# Tuning a nanobody against a heavy metal transporter

The target is a heavy metal transporter from Bacteroidota.

Target sequence: MKTNIIVENLKCNGCANTIRKDVGHLPGVEAVEVNVNSGCVTITHSHEAVALAVRAKLMHLGYPEVDSVHGVSKLALNARSYVSCAVGKMS

Starting nanobody, numbered sequentially along the chain: QVQLQESGGGLVQAGGSLRLSCAVSGITASIADMYWYRQAPGKQRELVAIIFDDDKTFYADSAKGRFTISRDNTKNTVYLQMDNLKPEDTAVYYCNAYYDYRNYWGQGTQVTVSS

Structure prediction before any mutation:
Amino acid sequence: MKTNIIVENLKCNGCANTIRKDVGHLPGVEAVEVNVNSGCVTITHSHEAVALAVRAKLMHLGYPEVDSVHGVSKLALNARSYVSCAVGKMS
Amino acid sequence: QVQLQESGGGLVQAGGSLRLSCAVSGITASIADMYWYRQAPGKQRELVAIIFDDDKTFYADSAKGRFTISRDNTKNTVYLQMDNLKPEDTAVYYCNAYYDYRNYWGQGTQVTVSS
Repeated sequence: MKTNIIVENLKCNGCANTIRKDVGHLPGVEAVEVNVNSGCVTITHSHEAVALAVRAKLMHLGYPEVDSVHGVSKLALNARSYVSCAVGKMS
Repeated sequence: QVQLQESGGGLVQAGGSLRLSCAVSGITASIADMYWYRQAPGKQRELVAIIFDDDKTFYADSAKGRFTISRDNTKNTVYLQMDNLKPEDTAVYYCNAYYDYRNYWGQGTQVTVSS
């Protein structure tokens, strides 16, 4: 199965590397494709419930799905995504 | 060398409570992302709850408001407190640790909720 997730705050290749590593090792995730320009994370996964864990991981990393947050939460997640992007570049 | 050992499962009546434990050895649980999964007969394994390495938590919709994941760093143990149990919660519950790009699994503990 494939699921396309459009996320906020995806701004650099370091962010993409973090997503590929951490999402790619979630149980049931078979492949991860990240398009920084579109903010699209595409997962190939074994069954529908896997996408729930992926969305939770993306939110934790600071890349919430579009339309999943409003207002002040977006500002806080934006700050977290900048830090995650910097850490990904260093790894 | 990393080992996860679940305990605390059993038979409980609907509306009852159980607390599952996942004892962690070989790594420090606080530096890992810790998960509870469950698998009912004939179904695929599904996420129940996550506690991330910064202690933030996430719950599947089926668990929200009824289950609580927590970590006791002094005992290197992760818990799943399950309240208001329903027959639909009957499954084998698995503890999972994600650390350093590797997944570690326990053997699972059976939870059976009778009506």

All structures and binding effects described here are computational predictions, not measurements.

## CDR2 and CDR3 against the target helices

The first candidate is F52->N/D54->F/F58->M/N103->L. In the starting nanobody, F52 rests on target K57 and H60, D54 pairs with target R80, F58 covers target L52 and A56, and N103 hydrogen-bonds to the target's H25 backbone. The set is predicted to impair binding, and no reliable pose emerges. Losing two aromatic rings may matter, but no single substitution can be blamed.

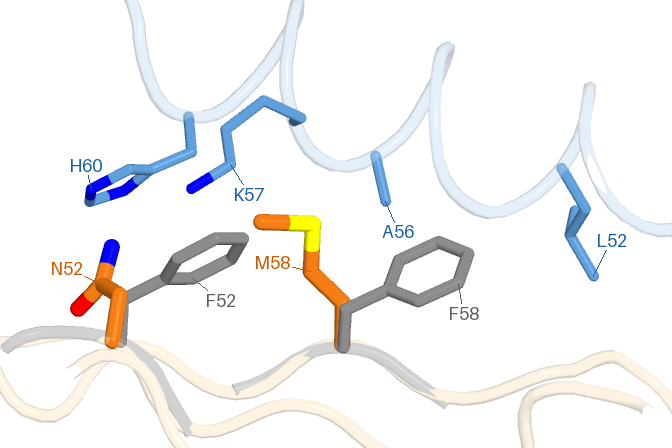
F58->M and F52->N, overlaid on the earlier pose near target L52, A56, K57 and H60, with old side chains gray, new ones orange and target residues blue. Each close-up shows one of several predicted models, with close polar atoms joined by dashes; the description keeps to bonds found in a majority of the models.

F58->D alone replaces the ring lying over target L52 and A56. Predicted binding is impaired, and the nanobody's placement becomes uncertain. A carboxylate probably pays to shed water against this nonpolar patch and gets little back.

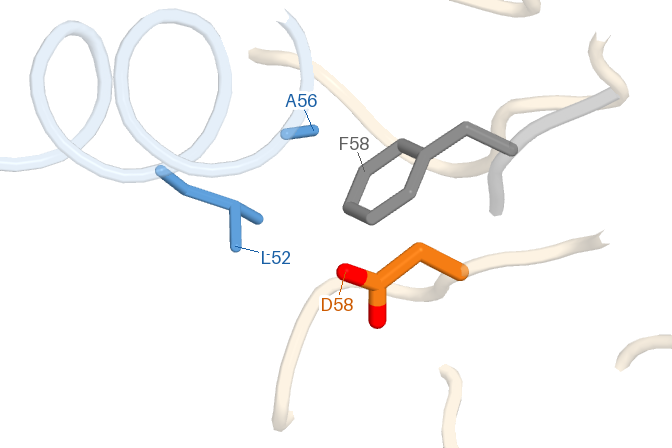
F58->D beside target L52 and A56.

Y98->Q/Y99->R changes two CDR3 tyrosines: Y98 leans on target H25, while Y99 has no consistent partner. Modelled binding is essentially unchanged. Q98 touches target L26 and hydrogen-bonds to target K57 and the H25 backbone, perhaps offsetting the lost ring, while R99 finds no partner either.

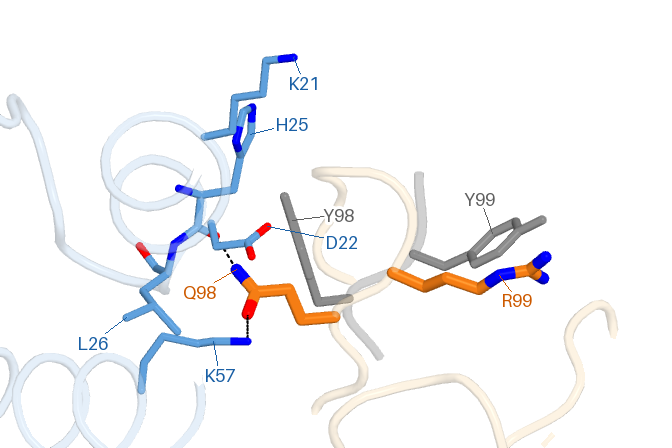
Y98->Q/Y99->R with target K21, D22, H25, L26 and K57.

Y35->F/F52->N/F58->Y/Y101->N spans all three CDRs. Y35 touches target L26, F52 and F58 line the target helix from L52 to H60, and Y101 lies against target K21 and H25. Together, the substitutions are predicted to impair binding. There is no trustworthy pose to interpret, though removal of the ring at binder position 52 is again a suspect.

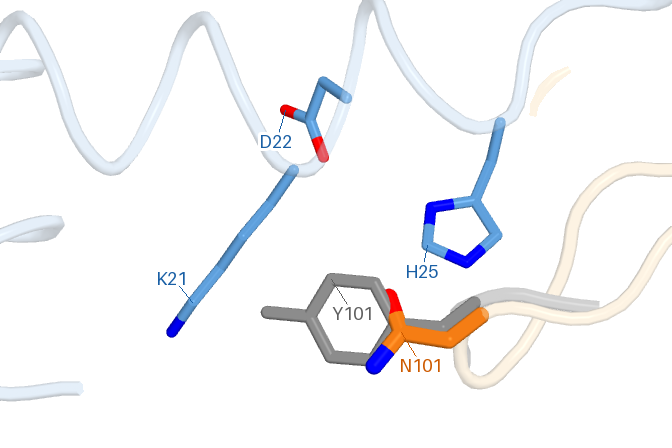
Y101->N, overlaid on the earlier pose near target K21, D22 and H25.

Y101->R exchanges the tyrosine that contacts target K21 and H25 and bonds to the latter through its backbone. Computed binding stays about level. The arginine forms a salt bridge with target D22, but loses H25 and sits near the positive K21, so gains and costs plausibly cancel.

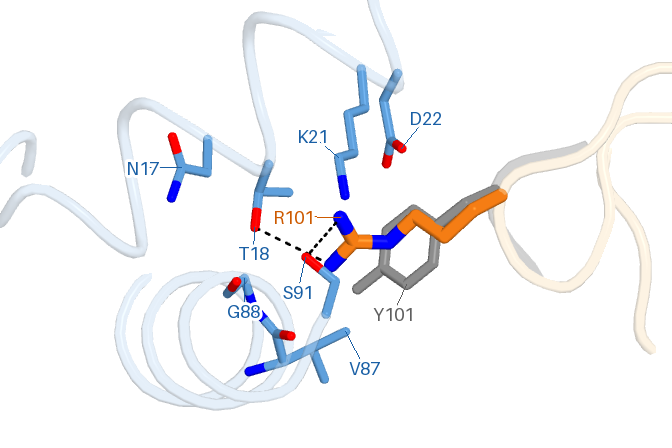
Y101->R, with the old binder overlaid on the new pose, near target N17, T18, K21 and D22.

In CDR2, D53->S/K56->R replaces an aspartate that grazes target H60 and a lysine with no lasting contact. The predicted effect is neutral. R56 hydrogen-bonds to target H60, including its backbone, but such bonds may be worth little more than those to water.

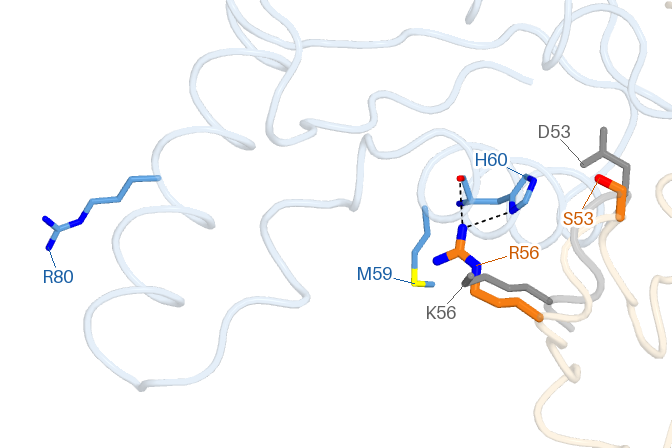
D53->S/K56->R with target M59, H60 and R80.

Y98->L/Y101->F alters both tyrosines that meet target H25, with Y101 also touching target K21. Again, predicted binding hardly moves. The packing survives, and although the backbone bond from binder position 101 goes, binder D54 gains a hydrogen bond to target H60. Neither hydroxyl seems essential in this background.

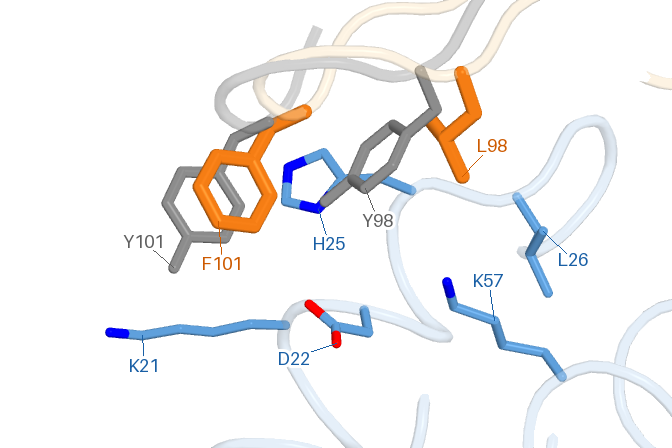
Y98->L/Y101->F with target K21, D22, H25, L26 and K57.

The starting design is still the current lead when F52->L replaces the ring against target K57 and H60. This is predicted to impair binding and leaves no dependable pose. Since leucine is also hydrophobic, the site probably needs a broad, flat surface.

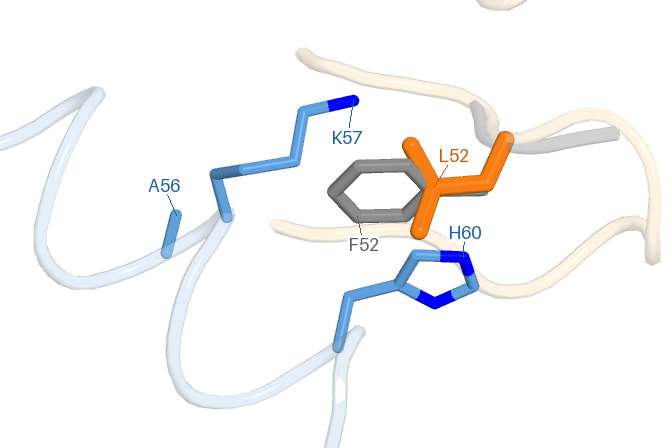
F52->L, overlaid on the earlier pose near target A56, K57 and H60.

F52->W changes that same contact with target K57 and H60. Predicted binding improves, and this candidate becomes the current lead. The indole keeps both partners and reaches target A56, while binder N103 picks up target P27. The larger ring likely covers more of the helix, including the lysine's aliphatic stem.

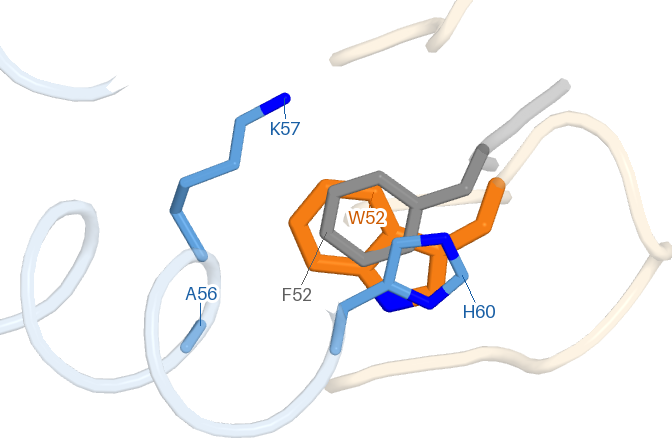
F52->W against target A56, K57 and H60.

## Around target H25, L26 and P27

Y98->W replaces a tyrosine that, in the current lead, touches target H25 and hydrogen-bonds to target D22. Binding is predicted to be severely impaired, with no convincing pose. Glutamine and leucine are tolerated here in earlier candidates, so the indole may simply be too bulky.

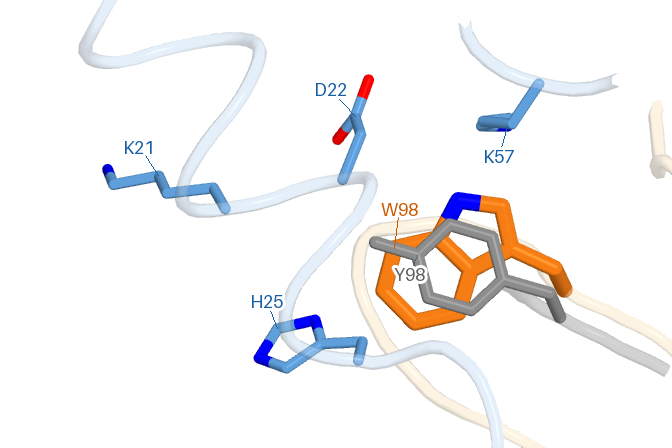
Y98->W with target K21, D22, H25 and K57.

N103->M swaps out the amide that bonds to the target's H25 backbone and touches its P27. The substitution impairs modelled binding. Methionine lies along target H25, L26 and P27, but that packing apparently cannot repay the lost hydrogen bond.

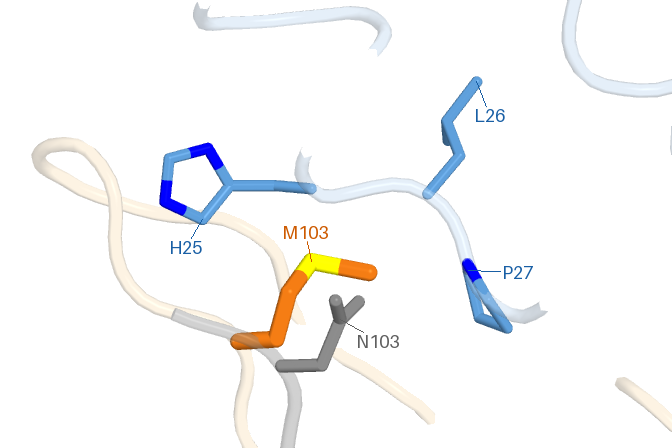
N103->M beside target H25, L26 and P27.

Y35->W/W52->Q changes the CDR1 contact with target L26 and the CDR2 contact with target A56, K57 and H60. The prediction is a large impairment of binding, and the complex cannot be placed with confidence. Crowding at binder position 35, loss of the ring at 52, or both could be responsible.

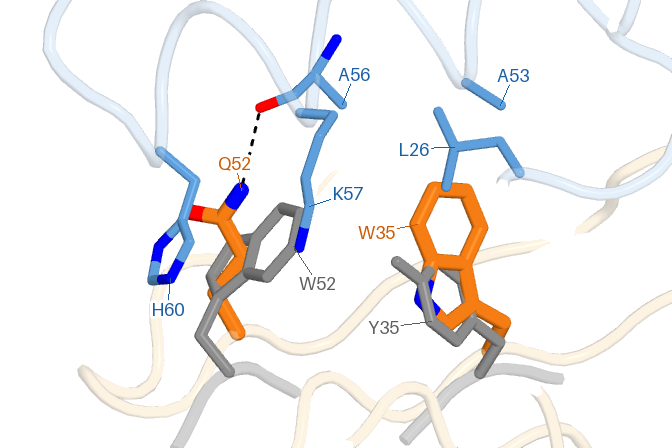
Y35->W/W52->Q with target L26, A53, A56, K57 and H60.

Next comes T28->I/D33->E/N96->L/Y101->R. In CDR1, T28 has no regular partner and D33 pairs with target K57; in CDR3, N96 brushes target P27 and Y101 meets target K21 and H25. The combination is predicted to improve binding, and all four substitutions enter the current lead.

E33 keeps the salt bridge, L96 settles onto the proline, and I28 stays unengaged. R101 pairs with target D22 and retains the backbone bond to H25, though it sits near the like-charged K21. Binder Y35 gains a hydrogen bond to target K57, while binder N103 loses target P27. Better nonpolar cover of the proline may help, but the credit cannot be divided, and Y101->R alone is neutral in the starting design.

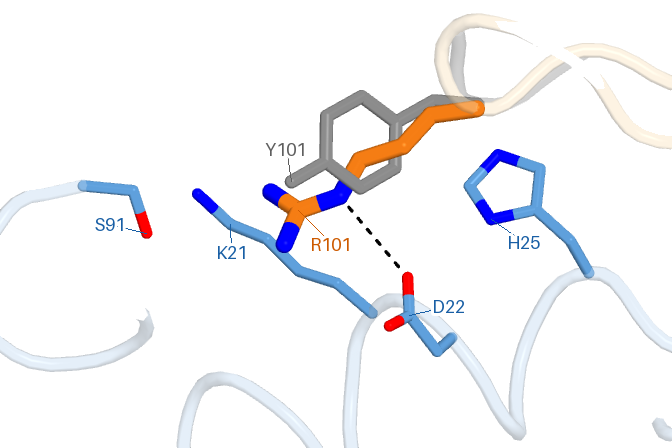
Y101->R, with the old binder overlaid on the new pose, near target K21, D22, H25 and S91.

## The rim of the interface

I31->D puts a charge at a CDR1 position with no persistent target contact. Computed binding is about the same, so the current lead keeps I31. The aspartate finds no partner either, which probably explains the indifference.

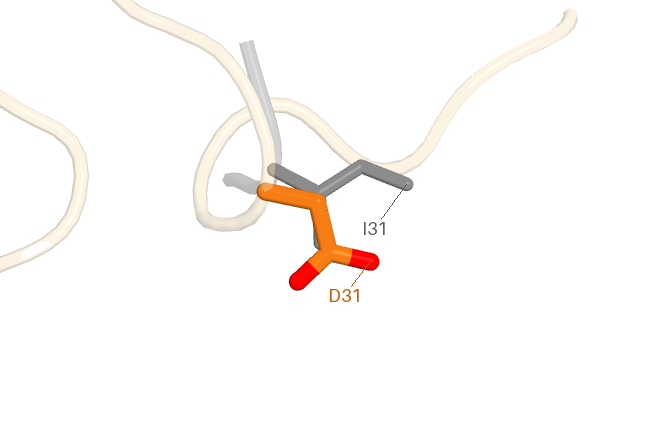
I31->D, with no target residue near enough to draw.

T57->I/Y99->R changes a CDR2 and a CDR3 residue, neither in regular contact with the target. This pair improves predicted binding and is carried forward. Neither new side chain engages the target consistently, so the contacts do not explain the gain.

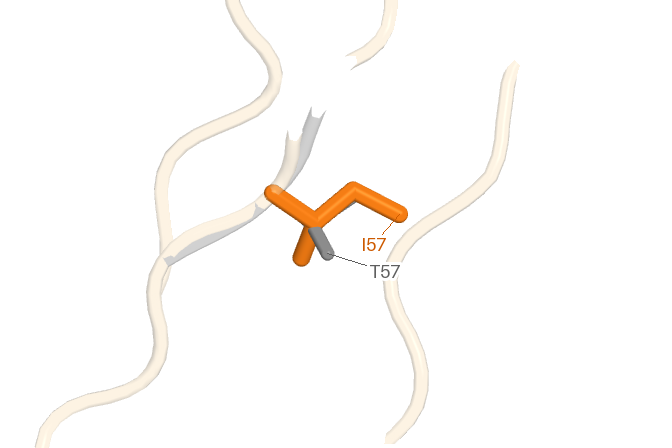
T57->I, with no target residue near enough to draw.

## CDR3 along target K21, D22 and H25

In W52->F/Y98->D/R101->Y/N103->S, the outgoing W52 covers target A56, K57 and H60. Y98 and R101 both engage target D22 and H25, and N103 holds the target's H25 backbone. Predicted binding is sharply impaired. F52 retains only target H60, Y101 touches target K21 and D22 without a salt bridge, and S103 hardly reaches the target. D98 bonds to target H25 and K57, but binder Y35 loses its bond to that lysine. The accumulated losses probably outweigh the new pairings.

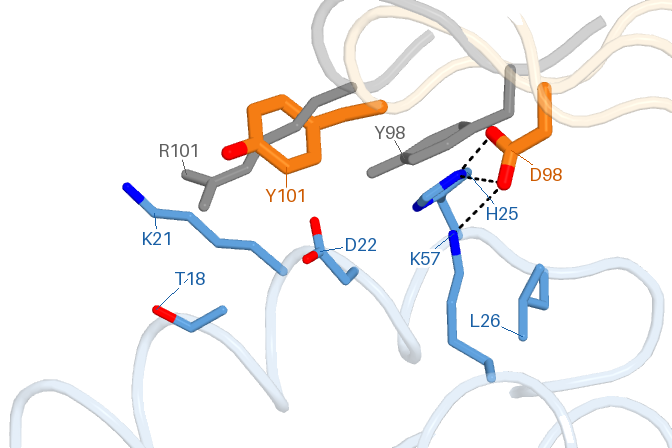
R101->Y and Y98->D with target T18, K21, D22, H25, L26 and K57.

L96->V/Y98->F/R101->Y/N103->T alters the leucine on target P27, both partners of target D22, and the amide on the target's H25 backbone. It is predicted to impair binding greatly. V96 only skims the proline, and F98 and Y101 still touch target H25 but make no bond to D22. Binder Y35 again loses target K57. T103 keeps the backbone bond and reaches target P27, and binder K56 meets target H60, apparently too little to compensate.

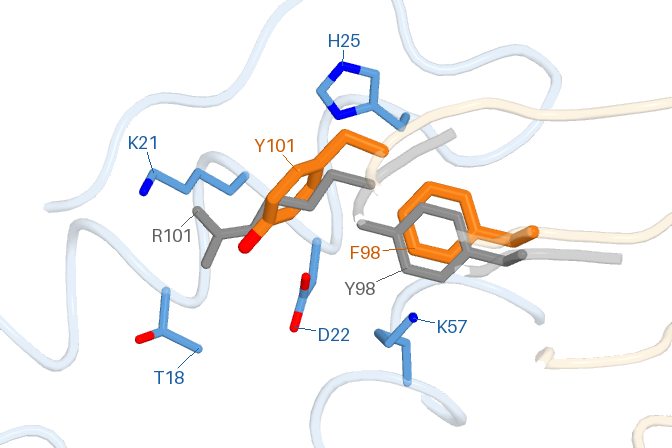
R101->Y and Y98->F with target T18, K21, D22, H25 and K57.

## The whole interface

The best design carries T28->I/D33->E/F52->W/T57->I/N96->L/Y99->R/Y101->R. Its predicted binding is far better than that of the start, and its interface is modelled with moderate confidence.

Final sequence: QVQLQESGGGLVQAGGSLRLSCAVSGIIASIAEMYWYRQAPGKQRELVAIIWDDDKIFYADSAKGRFTISRDNTKNTVYLQMDNLKPEDTAVYYCLAYRDRRNYWGQGTQVTVSS

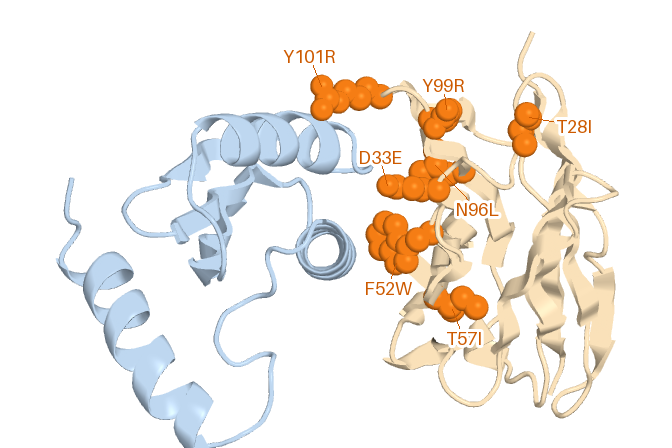
The final complex, with the target pale blue, the binder pale orange and side chains that differ from the start as orange spheres.

The predictions favor aromatic cover of the target helix from L52 to H60, with tryptophan at binder position 52 and phenylalanine at 58, beside framework L47. Target K57 is met by an acid at binder position 33 and the hydroxyl of binder Y35. Target P27 suits nonpolar packing, supplied by binder L96 and the untested framework residues Y37 and W105.

Along target D22 and H25, the favored arrangement is more polar: tyrosine at binder position 98, arginine at 101 and a small hydrogen-bonding side chain at 103. Positions 98 and 101 tolerate some change in the starting design, but later candidates that remove both bonds to target D22, among other changes, fare much worse.

The predictions disfavor a non-aromatic residue at binder position 52, an acid at 58, tryptophan at 98 and trading the hydrogen bond at 103 for hydrophobic bulk. They also suggest that an added salt bridge or hydrogen bond does not, by itself, guarantee a gain.